# Side-chain preferences of a minibinder against a bacterial ABM domain-containing protein

The target, a bacterial ABM domain-containing protein, had the sequence: MDQPFTLVGTAHPKPERAEELRQLLLSFVEPTRQEPGCLEYHFHEDRDSSGVFVFYEAWRSEKDLDAHLALPHLRGFWERRMDYLERDLEIRYLTMLSPYEEHEEHEGPREV

The starting design, an 89-residue minibinder, had the sequence: GERERRRRQMRKRARLLELYEQVEEALGRLEARLDPGDRGAVELAAFAQDVLAAAALTLENIAEGDFQDWVIDFLIWVSELVLSKLRRQ

This is the structural model for those sequences.
């Protein structure tokens, strides 16, 4: 039984760029969820640290994450991320030990 | 050169503004009829609002002269995507 490839990423934007980055990264969410390899893609702001953002992601495979990162806007963000960030992204790649069950999210209006 | 690059950026800015206005109008029509029980329509409205917010900040930041072409390109692309979805409603 193959488990999703999962990660948690934390972003610390420069204070003056935080609102710009918040809106830009929010606009990534729906296109990302429409990628066939994307199982979960959730963007958060830390409840105790305003302006600190957290991604929770699950991908069908590491290859599917690689395909995501190859998209023009992901390449653009990765190349220029320090223009937005006070410090580099903190990414924790995870091994899912518990079983994964897909949710109705992938039955949404992708074909509407 | 520099002049050609600025003209290309100005054309992209004009296109993004045009899309912004079209998305705003189309979203307004959806919101006037929005059924909170229609999860697809609610999600589409939220998507459109996120795109508008990002586009608005991007258009504002162009005046600072430190704006990246890839961001404009992405926002044009995603604005076209959301506009297409809104017009099918």
């Amino acid at each position: 039984m193959d488990q999703p490839f999962t990660l948690v990423g934390t972003a610390h934007p420069k204070p003056e760029r935080a609102e710009e980055l918040r809106q830009l990264l929010l606009s990534f969410v729906e296109p990302t969820r429409q990628e066939p390899g994307c199982l979960e893609y959730h963007f958060h702001e830390d409840r105790d640290s305003s302006g600190v953002f957290v991604f929770y992601e699950a991908w069908r495979s590491e290859k599917d994450l690689d395909a995501h990162l190859a998209l023009p806007h992901l390449r653009g963000f990765w190349e220029r991320r320090m223009d937005y960030l006070e410090r580099d992204l903190e990414i924790r790649y995870l091994t899912m030990l518990s079983p994964y069950e897909e949710h109705e999210e992938h039955e949404g209006p992708r074909e509407v | 050169g520099e002049r050609e690059r600025r003209r290309r950026q100005m054309r992209k800015r004009a296109r993004l503004l045009e899309l912004y206005e079209q998305v705003e109008e189309a979203l307004g029509r959806l919101e006037a009829r929005l059924d909170p029980g229609d999860r697809g329509a609610v999600e589409l409205a939220a998507f459109a609002q996120d795109v508008l917010a990002a586009a608005a900040l991007t258009l504002e930041n162009i005046a600072e002269g430190d704006f990246q072409d890839w961001v404009i390109d992405f926002l044009i692309w995603v604005s076209e995507l959301v506009l297409s979805k809104l017009r099918r409603q």

The site was largely helical. One stretch of the target ran from charged R17, E19 and E20, through Q23, L24, S27 and F28, to E30 and P31; another ran from H73 to Y84. The binder laid helix 2 along the first stretch, while helix 3 contacted both.

All structures and binding outcomes described here were predicted computationally, and none was measured. Each round mutated the template, meaning the best design up to that point, and was judged against it.

## Round 1: F74->Y

The mutation F74->Y, in helix 3, was predicted to strengthen binding greatly. Tyrosine kept the phenylalanine's contacts with target L24, S27, F28 and H73 and added hydrogen bonds to the side chain and backbone of S27. Its hydroxyl probably supplied a polar anchor for a ring that already fitted. This variant became the template.

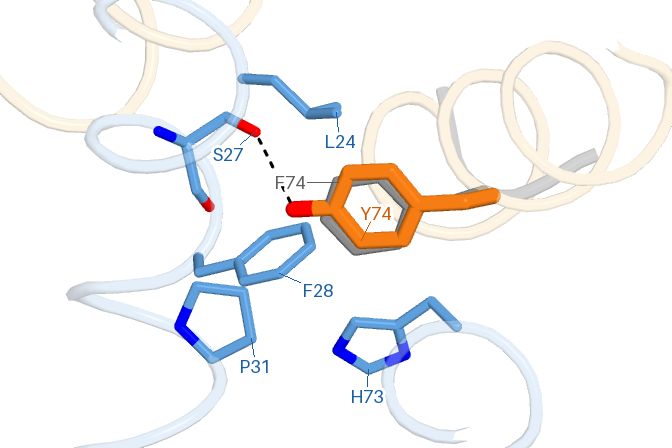
F74->Y, with the old side chain in gray, the new in orange, and target L24, S27, F28, P31 and H73 in blue. In every panel, a dashed line is a polar contact in that particular model; a bond that most other predictions lack is treated as absent in the text.

## Round 2: Y74->S

With Y74->S, predicted affinity was far lower. Serine reached only target F28 and made no hydrogen bond to S27, suggesting that a hydroxyl needed the ring to position it and to cover the surrounding surface. The template kept Y74.

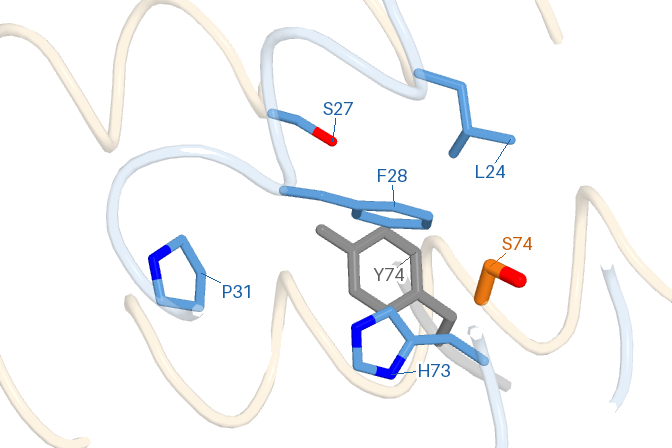
Y74->S beside target L24, S27, F28, P31 and H73.

## Round 3: L57->I and N61->R

Together, L57->I and N61->R in helix 2 were expected to help. Isoleucine retained the leucine's contacts with target E19 and Q23 and added E20. Arginine replaced a hydrogen bond to E20 with a salt bridge, although it also approached the target's like-charged R17. Either change could have improved the fit around E20, and both were carried forward.

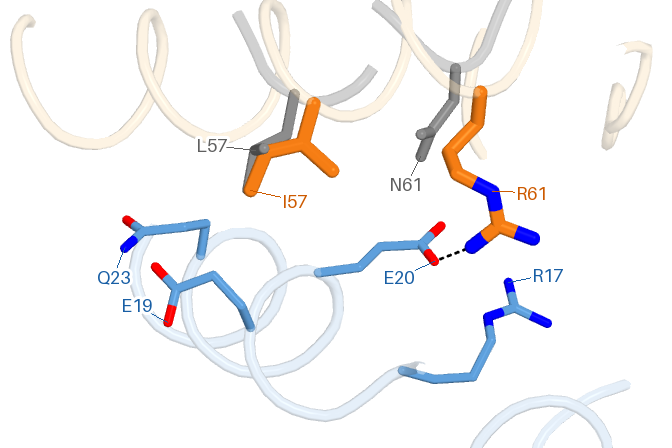
L57->I and N61->R with target R17, E19, E20 and Q23.

## Round 4: R39->P and F47->Q

The variant carrying R39->P and F47->Q in helix 2 was expected to be a weaker binder. Glutamine stayed against target E30 but lost the phenylalanine's contact with nonpolar P31. Binder position 39 had no lasting target contact in either form, though proline may have disturbed the helix. Neither mutation was kept.

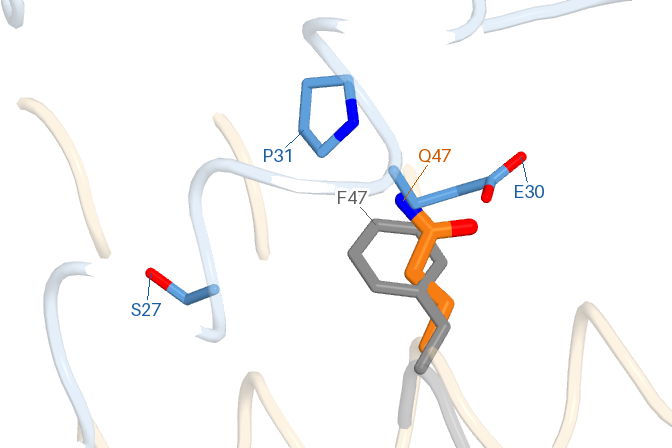
F47->Q near target S27, E30 and P31.

## Round 5: Y74->K

Y74->K was predicted to weaken binding severely. The modelled arrangement was too uncertain for contacts to be assigned. A flexible, charged lysine was plausibly a poor substitute for a ring lying against target L24 and F28, and the template stood.

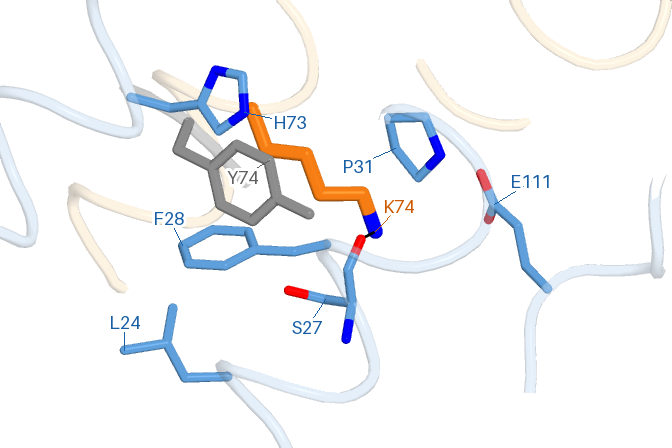
Y74->K with target L24, S27, F28, P31, H73 and E111.

## Round 6: W77->V

Predicted affinity was lower after W77->V in helix 3. Tryptophan had rested against target P31 and H73, whereas valine, probably too short, held no persistent contact. Gains elsewhere, including binder V71 against target L24, apparently did not compensate, and W77 was retained.

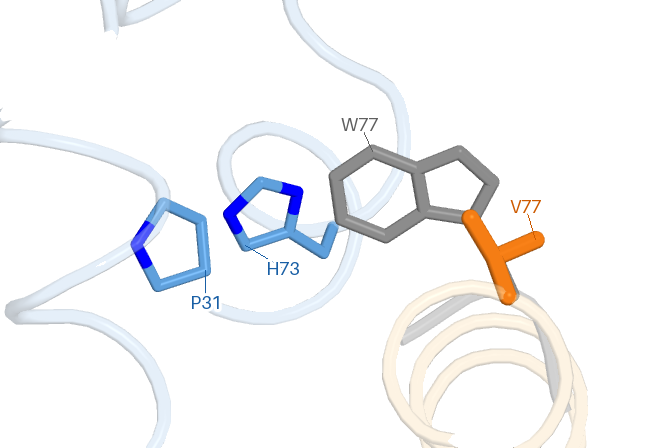
W77->V opposite target P31 and H73.

## Round 7: I57->P and Q68->R

The pairing of I57->P with Q68->R was expected to hurt. Proline lost target E19 and E20, only grazed Q23, and may have distorted helix 2. In the binder's loop, arginine exchanged a hydrogen bond to target Y84 for a salt bridge with D83, but came near positively charged R17 and R80. Either mutation could have been responsible, and both were dropped.

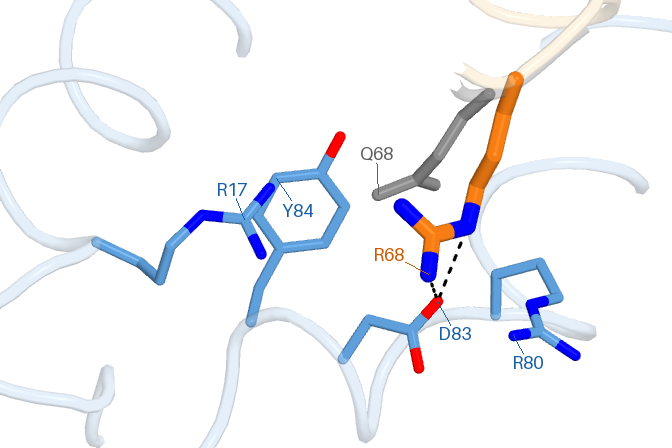
Q68->R among target R17, R80, D83 and Y84.

## Round 8: E43->R and A46->R

E43->R and A46->R, both in helix 2, were predicted to strengthen binding. Neither original residue had engaged the target consistently. R43 formed a salt bridge with target E30, lay against loop residues P109 and V112, and hydrogen-bonded to the P109 backbone, while binder R46 merely brushed target L26. The contacts pointed to the charge reversal at position 43, but it was not tested alone. Both mutations entered the template.

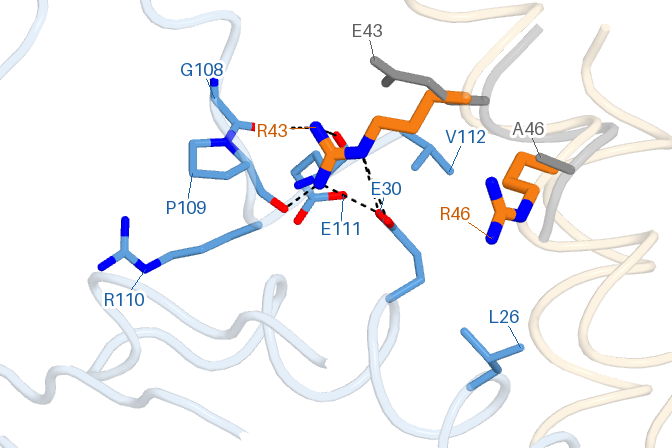
E43->R and A46->R with target L26, E30 and G108 through V112.

## Round 9: R43->N and D50->I

Predicted affinity was essentially unchanged by R43->N with D50->I. Asparagine gave up all the arginine's contacts, while isoleucine, further along helix 2, kept target L26 and added S27. Either the new packing offset a loss, or binder R43 mattered less than its contacts implied. The template stayed the same.

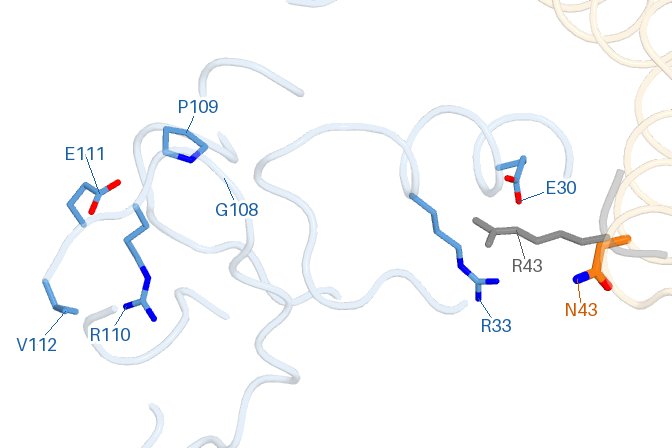
R43->N near target E30, R33 and G108 through V112.

## Round 10: E24->R and F47->W

Combining E24->R with F47->W was expected to make little difference. Binder position 24, in helix 1, had no regular target partner before or after. Tryptophan preserved the contacts with target E30 and P31 and extended to Q34 and V112, but this wider footprint brought no evident benefit. Neither mutation was adopted.

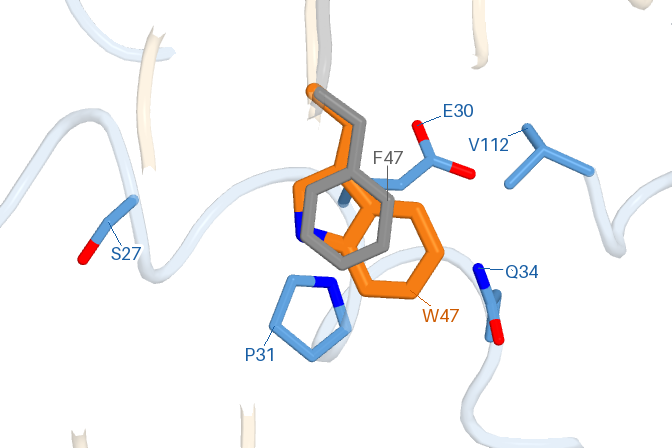
F47->W with target S27, E30, P31, Q34 and V112.

## Round 11: D50->N and A53->G

The helix 2 variant with D50->N and A53->G was expected to bind about as well as the template. Asparagine met target L26 as aspartate had, while glycine kept only a trace of the alanine's contact with Q23. Neither the charge nor the methyl group seemed essential, and the template was retained.

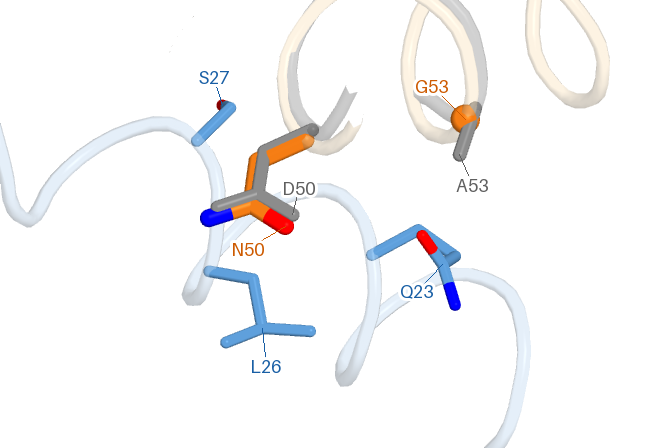
D50->N and A53->G facing target Q23, L26 and S27.

## Round 12: Q68->Y and W70->Q

Q68->Y with W70->Q was expected to hurt badly. In helix 3, tryptophan had spanned target L24, H73, G76, F77, R80 and Y84; glutamine only skimmed G76, E79 and R80. The new tyrosine lost the loop's hydrogen bond to target Y84 and scarcely reached R17. Removal of the broad indole ring was the likelier cause, though it was not isolated. Both mutations were discarded.

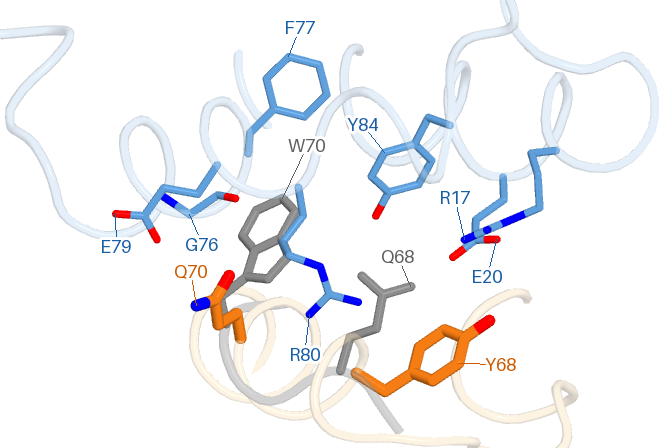
Q68->Y and W70->Q with target R17, E20, G76, F77, E79, R80 and Y84.

## Round 13: L44->G and W70->H

With L44->G and W70->H, the design was expected to be a much weaker binder. Of the tryptophan's target partners, histidine kept only G76 and R80, suggesting that a smaller, more polar ring could not cover the patch. Binder position 44 lacked stable target contacts, but glycine might also have destabilized helix 2. The pair was not kept.

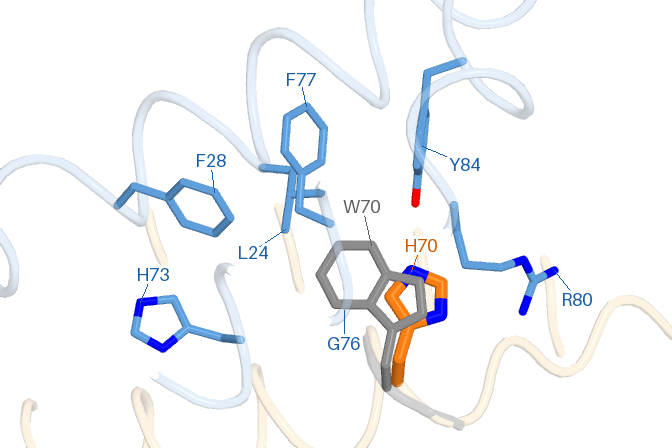
W70->H among target L24, F28, H73, G76, F77, R80 and Y84.

## Round 14: R61->K and Q68->P

R61->K and Q68->P left predicted affinity about level. Lysine preserved the salt bridge with target E20 and remained close to R17, so either positive side chain appeared to serve. Proline removed the hydrogen bond to target Y84, which seemed dispensable. The template was unchanged.

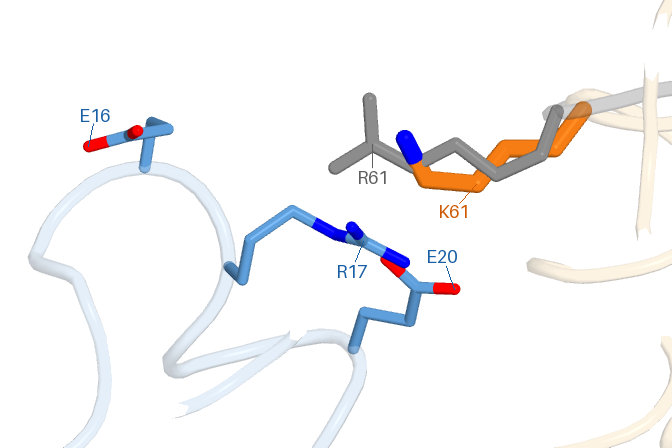
R61->K beside target E16, R17 and E20.

## Round 15: R39->H

No appreciable change in binding was predicted for R39->H. Neither side chain maintained contact with the target, consistent with a peripheral position on helix 2. The template kept R39.

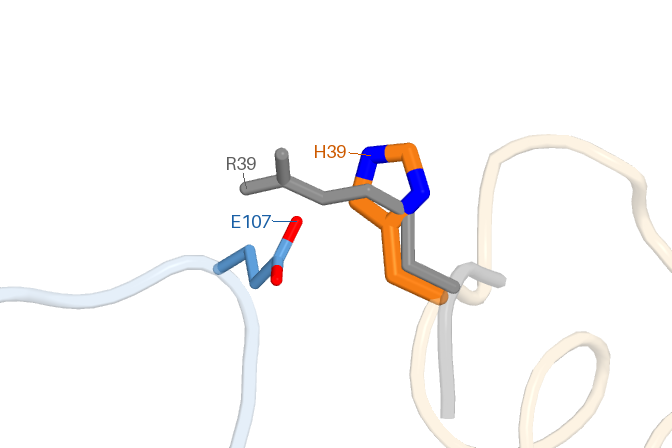
R39->H shown with target E107.

## Round 16: I57->V

I57->V was expected neither to help nor to hurt noticeably. The shorter valine lost target E19 but still met E20 and Q23, which apparently sufficed. I57 remained in the template.

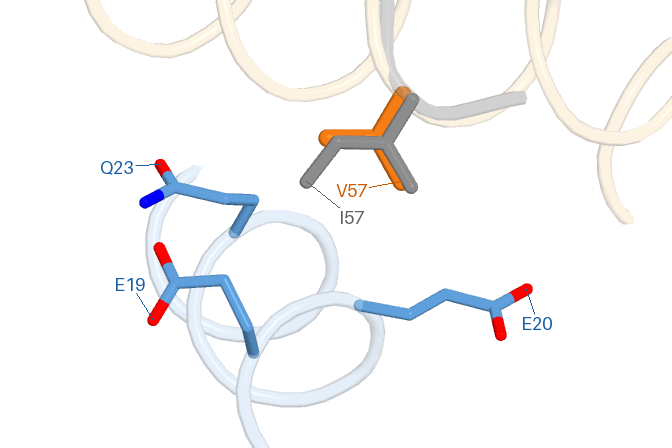
I57->V against target E19, E20 and Q23.

## The final design and the target's preferences

The best design was the template established in round 8: GERERRRRQMRKRARLLELYEQVEEALGRLEARLDPGDRGAVRLARFAQDVLAAAAITLERIAEGDFQDWVIDYLIWVSELVLSKLRRQ

It carried E43->R, A46->R, L57->I, N61->R and F74->Y. Its interface was modelled with confidence, and its predicted affinity was far higher than that of the starting design.

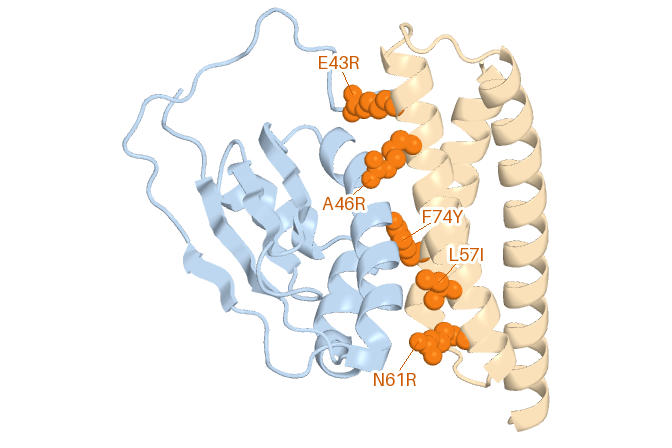
The final complex, with the target in pale blue, the binder in pale orange, and side chains that differ from the start as orange spheres.

The predictions favored large aromatic side chains on binder helix 3. Single mutations supported tyrosine at position 74, hydrogen-bonded to target S27, and tryptophan at 77, against target P31. Paired mutations supported tryptophan at 70, across the target patch around L24, F77 and Y84.

On helix 2, where the evidence came mostly from pairs, they favored an aromatic residue at 47 near target P31, isoleucine or valine at 57, and a positive charge at 61 facing target E20. Arginines at binder positions 43 and 46 were favored together, although the salt bridge to target E30 was not shown to be necessary. Binder positions 50, 53 and 68 tolerated some variation.

The predictions argued most strongly against replacing the helix 3 aromatics with smaller or charged side chains. With less certainty, they also disfavored proline in helix 2 and glycine at binder position 44.